Scientist: How does a nanobody grip a site that combines greasy helix side chains with a strand whose polar backbone needs hydrogen-bond partners? The target is a short-chain dehydrogenase from Alphaproteobacteria.

Target sequence: MWYRADEAQVTALADWTAKVLGAPDILVNCAGIGGKDKPFGDVTVAEWDRMLGVNLRGVFLVTHAFFPGMVARGYGRVVNIASQLAYKGAPGLAAYVAAKAGVVGLTRALSYEGAPHNVMLNGIAPGPVETPLLMAHSEASLDMKKGQLPVGRFGQPDEIAPTALLLASEIGGAFYCGQVLSPNGGDVMV

Starting nanobody: QVQLQESGGGLVQAGGSLRLSCAASGQTSSIRGMGWFRQAPGKEREFVALINLRDGKTYYADSVQGRFTISRDNAETTVYLQMNSLKPEDTAVYYCAAISRIIIVNGQILLYWGQGTQVTVSS

Colleague: All structures and binding changes here are computed, not measured. Numbering runs sequentially along each chain, without an antibody scheme. Each step alters the parent sequence, meaning the best binder so far.

Scientist: Take Y59D+I109S. In CDR2, Tyr59 rests on target Lys19 and Val20, hydrogen-bonding to the lysine's backbone. In CDR3, Ile109 meets target Leu13 and Trp16. Does the variant outperform the parent sequence?

Colleague: No, its predicted binding is far worse, with no reliable pose. Both replacements remove nonpolar surface, which may explain it.

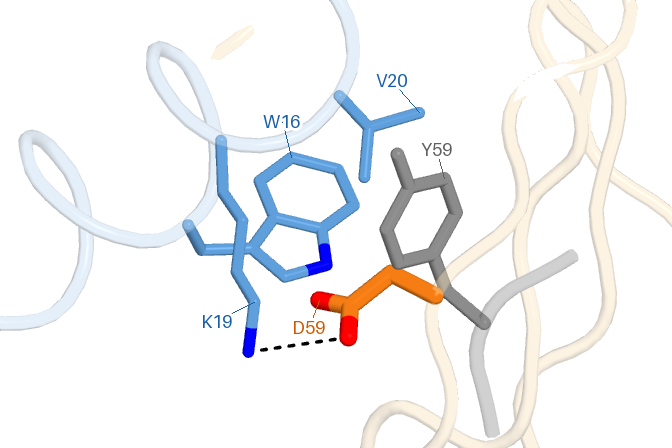
Y59D beside target Trp16, Lys19 and Val20, with the old side chain gray, the new orange and the target blue. Here and below, any dashes link polar atoms that lie close in one sampled model; the description keeps to bonds found in a majority of the models.

Scientist: CDR2's Asn52 hydrogen-bonds to the backbone of target Val20, and CDR3's Arg101 forms a salt bridge with target Asp25. Would you expect N52D+R101M to loosen the hold?

Colleague: Yes, the predicted hold loosens greatly, and placement is uncertain. Aspartate cannot donate asparagine's hydrogen bond and methionine has no charge, so either could matter.

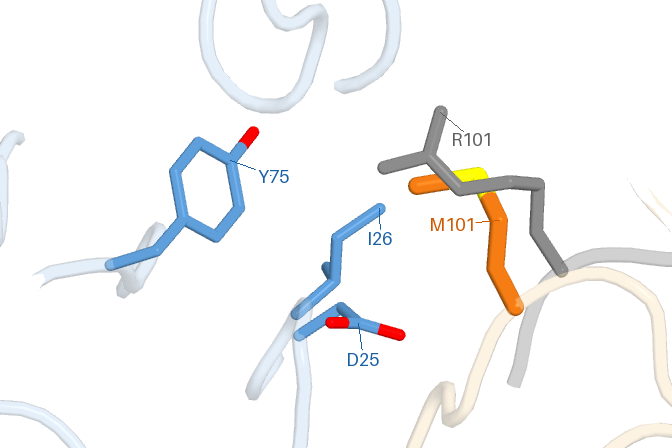
R101M with target Asp25, Ile26 and Tyr75.

Scientist: CDR2's Leu50 touches target Val20, while CDR3's Asn106 hydrogen-bonds to the target backbone at Val28, Cys30 and Ala31. How should L50V+N106W rank?

Colleague: Far below the parent sequence in predicted binding. The binder shifts: Val50 meets target Trp16 and Val20, and Trp106 lies against target Ala31 without those hydrogen bonds, a plausible cost.

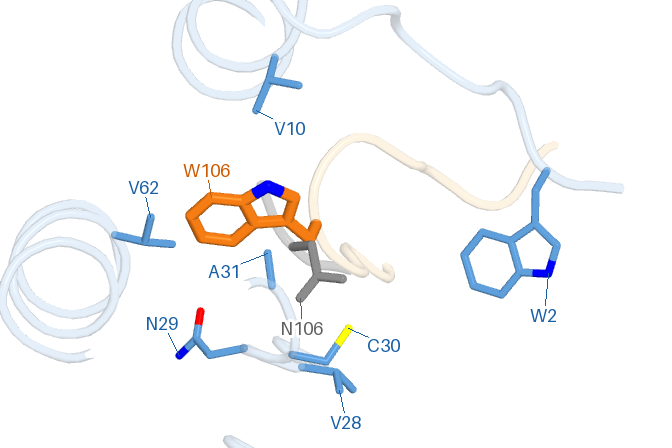
N106W near target Val28, Cys30 and Ala31.

Scientist: Neither Lys57 in CDR2 nor Leu111 in CDR3 keeps steady contact with the target. True or false: K57S+L111F weakens binding.

Colleague: False, it is predicted to bind more strongly and becomes the parent sequence. Ser57 still lacks a steady partner, while Phe111 grazes target Trp16. Binder Ile102 and Ile109 gain target Gly22 and Leu21, respectively. Pairing aromatic rings may help, though such light contact hardly settles the cause.

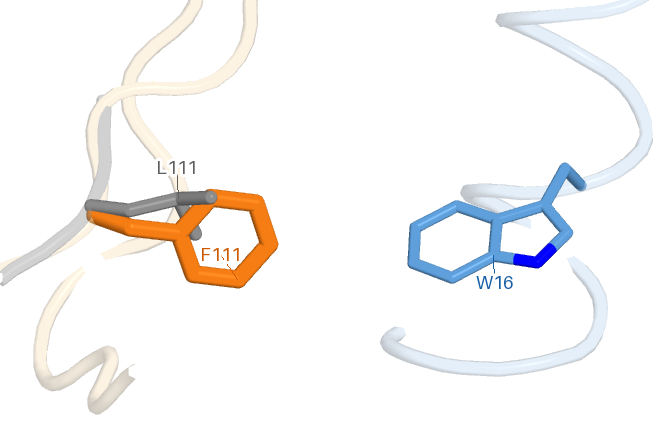
L111F beside target Trp16.

Scientist: In CDR3, Arg101 now only brushes the target, including Asp25. Ile102 covers target Leu21, Gly22 and Pro24, and pairs backbones with target Asp25 and Ile26. Is binding lower or higher after R101H+I102L?

Colleague: Lower, by prediction. His101 skims target Asp25, and Leu102 keeps the backbone bonds but trades target Gly22 for Thr17. Binder Leu50 loses target Val20, so the packing may fit less well.

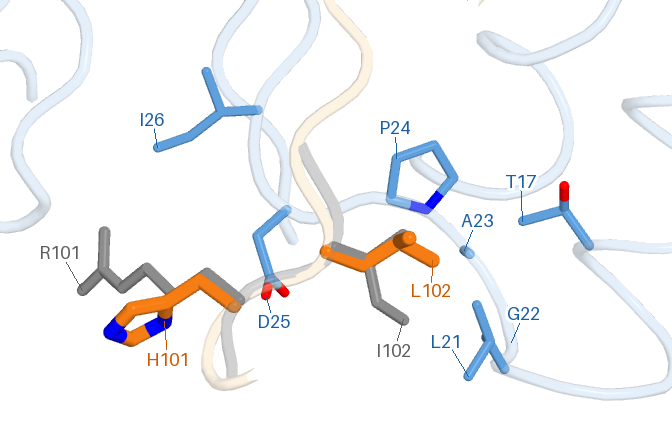
R101H+I102L with target Thr17, Leu21, Pro24 and Asp25.

Scientist: CDR3's Val105 lightly touches target Val28 and Cys30, as Phe111 does target Trp16. Does V105L+F111M outperform the parent sequence?

Colleague: No, it falls far short in modelled binding. Leu105 settles against target Val28, but Met111 has no lasting contact. Losing the ring may outweigh the new packing.

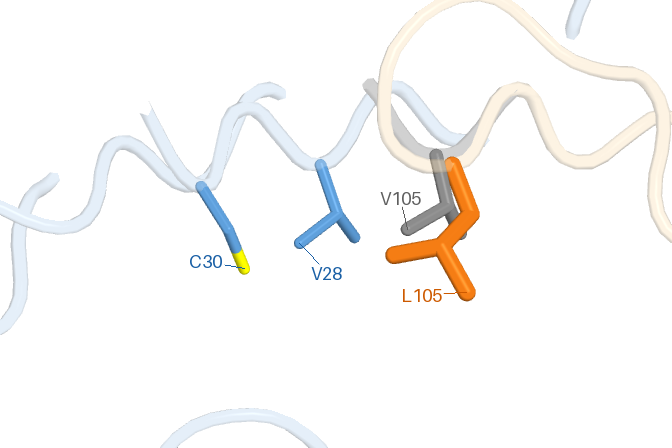
V105L beside target Val28 and Cys30.

Scientist: Leu50 sits on target Val20 and Leu21, and CDR3's Gly107 just reaches target Leu13 and Val62. Would you expect L50I+G107P to loosen the hold?

Colleague: Yes, sharply, and the predicted pose is different. Ile50 meets target Trp16 and Leu21, and Pro107 meets target Ala31. Proline's rigid backbone may redirect the loop, though its effect isn't isolated.

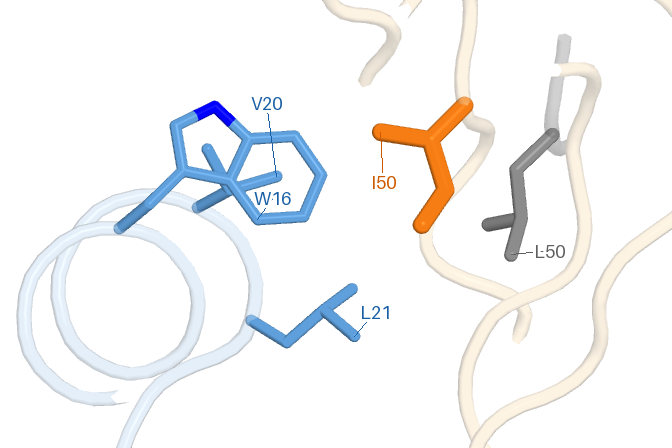
L50I with target Trp16, Val20 and Leu21.

Scientist: Asn106 bonds to the target backbone at Val28 and Cys30, and Phe111 grazes target Trp16. Where does N106H+F111I rank?

Colleague: Far below the parent sequence, with no dependable pose predicted. Histidine may not reproduce the small amide's bonding geometry, and isoleucine offers no ring.

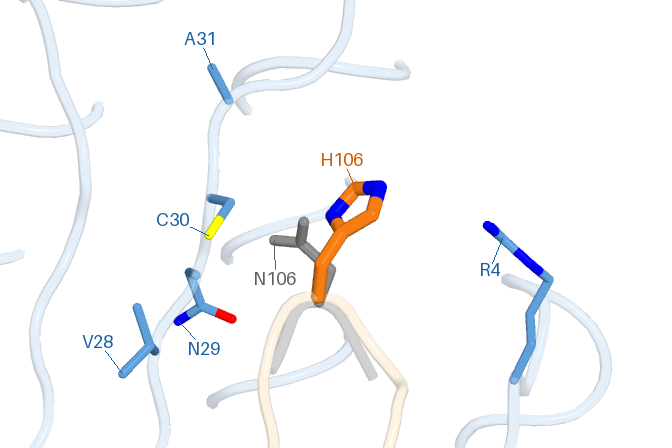
N106H near target Val28, Cys30 and Ala31.

Scientist: Again Leu50 lies on target Val20 and Leu21, with Gly107 brushing target Leu13 and Val62. True or false: L50F+G107L weakens binding.

Colleague: False, predicted binding strengthens, and this becomes the parent sequence. Phe50 keeps the same partners, while Leu107 nestles against target Val10, Leu13 and Val62, probably filling a hydrophobic space that glycine leaves open. The binder's framework Phe37 also gains target Trp16, and its Val105 gains target Val28. Either replacement may contribute.

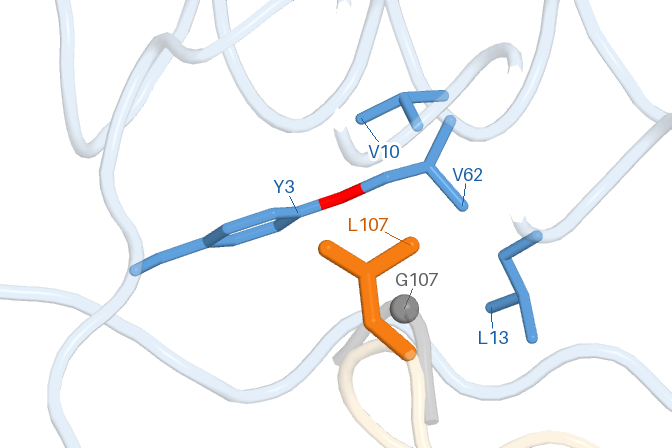
G107L among target Tyr3, Val10, Leu13 and Val62.

Scientist: Tyr59 rests on target Lys19 and Val20. CDR3's Ile104 contacts target Pro24, Leu27 and Phe66, and pairs backbones with target Ile26 and Val28. Is binding lower or higher after Y59D+I104T?

Colleague: Much lower in the prediction, with another pose. Asp59 skims target Trp16 and Val20, and Thr104 merely lies against target Val28, its backbone pairing gone. Smaller polar groups probably suit these greasy surfaces poorly.

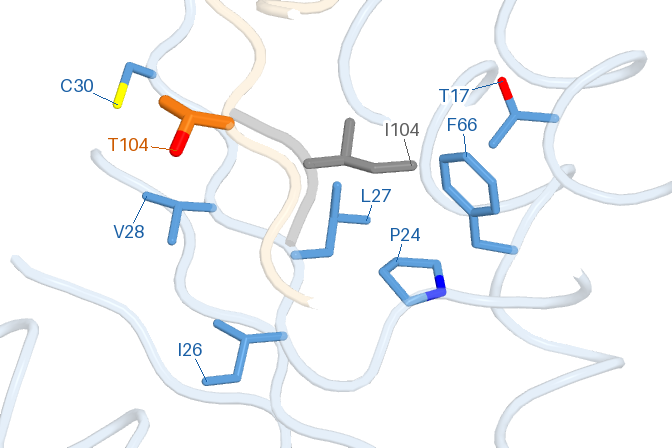
I104T with target Pro24, Leu27, Val28 and Phe66.

Scientist: CDR1's Arg32 forms a salt bridge with target Asp25, and Phe111 now presses against target Trp16. Does R32T+F111V outperform the parent sequence?

Colleague: No, it is predicted to bind far more weakly. No trustworthy pose emerges, so the lost charge and the lost ring remain only suspects.

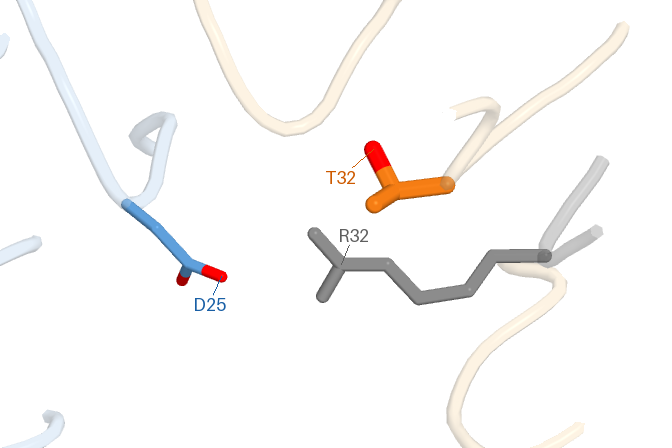
R32T beside target Asp25.

Scientist: Phe50 covers target Val20 and Leu21, and Asn106 bonds to target Val28, Cys30 and Ala31. Would you expect F50E+N106Y to loosen the hold?

Colleague: Yes, the computed hold is far looser, and the binder cannot be placed reliably. Burying glutamate against hydrocarbon is probably costly, and tyrosine may be too bulky.

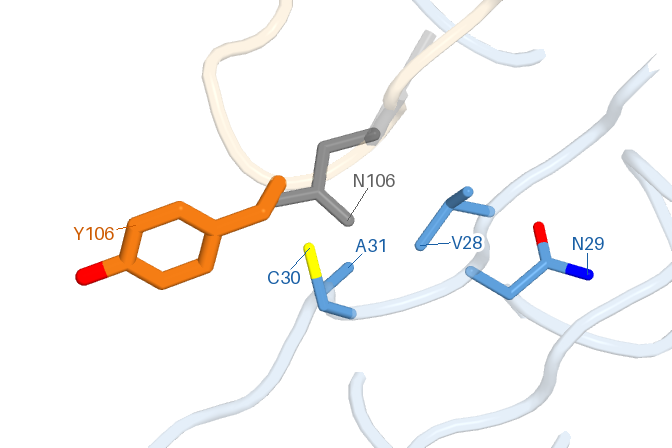
N106Y near target Val28, Cys30 and Ala31.

Scientist: Ile104 pairs with the target strand and touches its neighborhood at Pro24, Leu27 and Phe66, while Phe111 meets target Trp16. How should I104T+F111Y rank?

Colleague: Far below the parent sequence, in a different predicted pose. Tyr111 touches target Leu13 and hydrogen-bonds to target Thr17. Thr104 again contacts only target Val28, suggesting that isoleucine's packing helps hold the strand pairing in place.

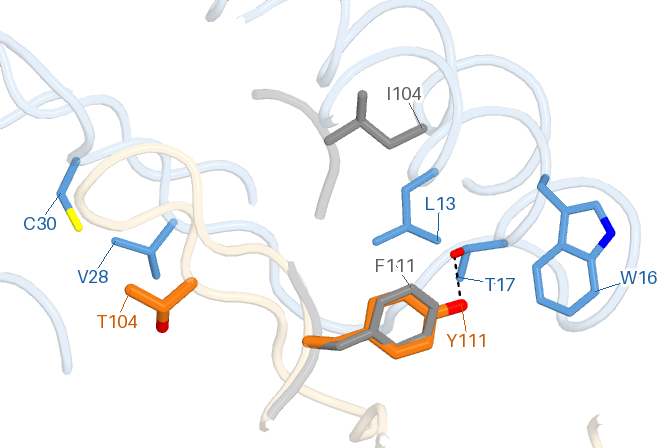
I104T+F111Y, with the old binder laid onto the new pose, near target Leu13, Trp16, Thr17 and Val28.

Scientist: Leu107 contacts target Val10, Leu13 and Val62, and Phe111 contacts target Trp16. True or false: L107G+F111L weakens binding.

Colleague: True, restoring these starting residues greatly weakens predicted binding. Gly107 only brushes target Leu13 and Val62, Leu111 has no steady partner, and binder Ile109 loses target Trp16 and Leu21. These CDR3 side chains may support one another.

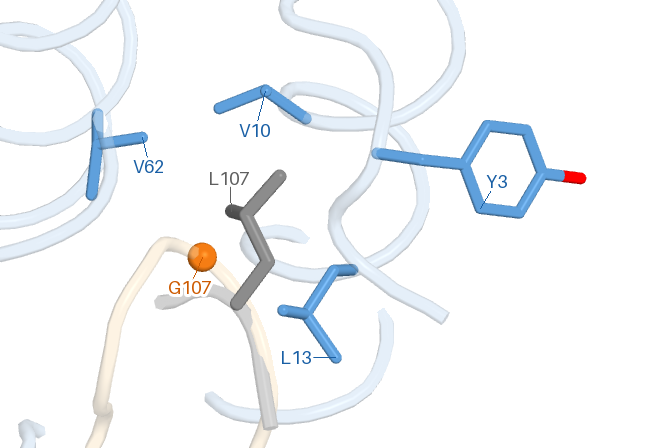
L107G among target Tyr3, Val10, Leu13 and Val62.

Scientist: Tyr59 lies on target Lys19 and Val20, and Ile109 on target Leu13, Trp16 and Leu21. Is binding lower or higher after Y59I+I109V?

Colleague: Far lower, as modelled. The pose shifts, Ile59 keeps only target Val20, and Val109 loses steady contact, although binder Arg101 regains its salt bridge. Both replacements are hydrophobic, so reach and shape probably matter too.

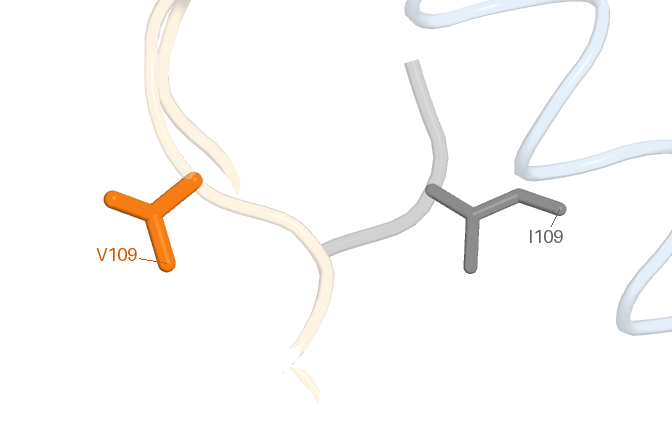
I109V, with the old binder laid onto the new pose and no target residue close enough to draw.

Scientist: In this step, Tyr59 starts on target Lys19 and Val20, and Arg101 hydrogen-bonds to target Tyr75. Does Y59W+R101G outperform the parent sequence?

Colleague: No, it underperforms in predicted binding. Trp59 retains both partners, while Gly101 loses the hydrogen bond and just grazes target Asp25. That loss or a floppier loop could be responsible, but tryptophan isn't cleared.

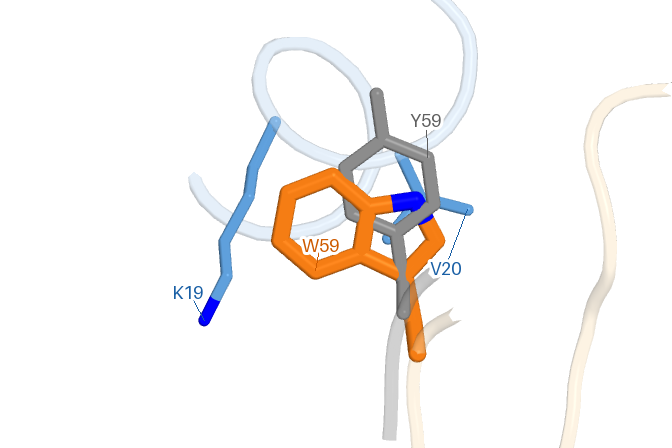
Y59W beside target Lys19 and Val20.

Scientist: Ile102 leans on target Leu21 and Pro24, and Asn106 bonds to target Val28, Cys30 and Ala31. Would you expect I102S+N106Y to loosen the hold?

Colleague: Yes, by a wide predicted margin. Both positions keep their backbone pairing, but Ser102 loses target Leu21, and Tyr106 lacks the bonds to target Cys30 and Ala31. Strand pairing alone seems insufficient.

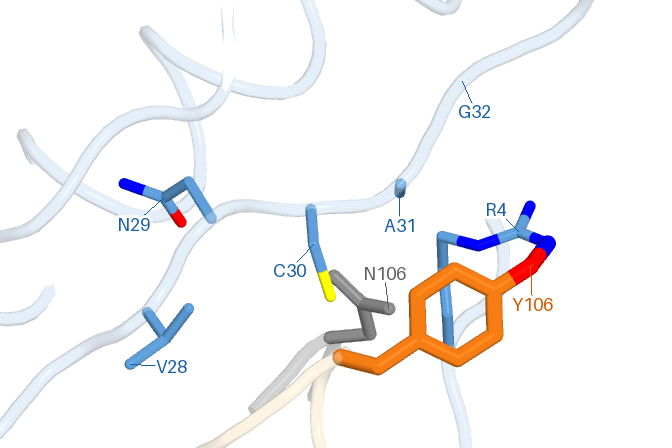
N106Y with target Arg4, Val28, Cys30 and Ala31.

Scientist: With Tyr59 on target Lys19 and Val20, and Leu107 on target Val10, Leu13 and Val62, where does Y59L+L107I rank?

Colleague: Far below the parent sequence in computed binding. Without a credible pose, contacts cannot explain it, though the missing ring or altered branching might.

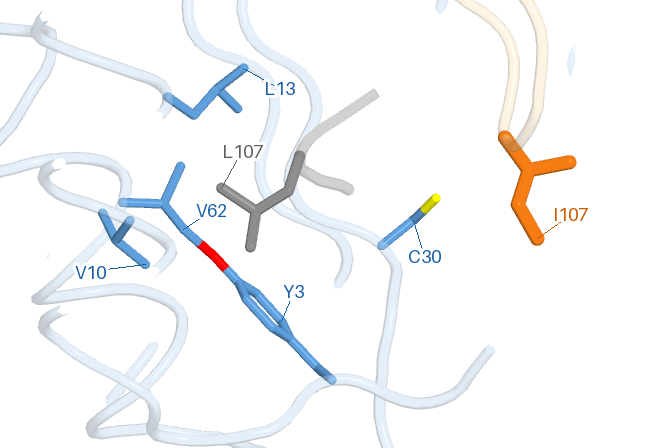
L107I, laid onto the earlier design's pose, near target Val10, Leu13 and Val62.

Scientist: Which design comes out best overall?

Colleague: The one carrying L50F+K57S+G107L+L111F. It is predicted to bind far better than the start, with a confidently modelled interface.

Its sequence: QVQLQESGGGLVQAGGSLRLSCAASGQTSSIRGMGWFRQAPGKEREFVAFINLRDGSTYYADSVQGRFTISRDNAETTVYLQMNSLKPEDTAVYYCAAISRIIIVNLQILFYWGQGTQVTVSS

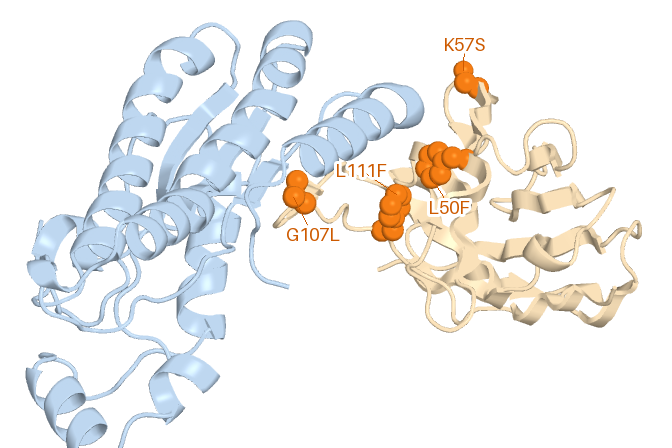
The final complex, with the target pale blue, the binder pale orange and side chains that differ from the start as orange spheres.

Scientist: So what does this target want from a binder?

Colleague: The predictions favor a CDR3 that pairs its backbone with the target between Asp25 and Val28. Binder Ile102 and Ile104 add hydrophobic packing alongside, and Asn106 offers a small amide to the backbone of target Cys30 and Ala31.

Against the target's helices, they favor large, mostly nonpolar binder residues: Leu107, Ile109 and the rings of Phe50, Tyr59 and Phe111, with framework Phe37 and Phe47 also meeting target Trp16. At the polar edge, binder Arg32 and Arg101 engage target Asp25 and Tyr75, respectively.

They disfavor small or charged groups at those packing positions, rings at 106, and non-aromatic residues at 59 or 111. Even conservative swaps at 107 and 109 accompany large predicted losses. Because the replacements all come in pairs, each single-position preference remains an inference.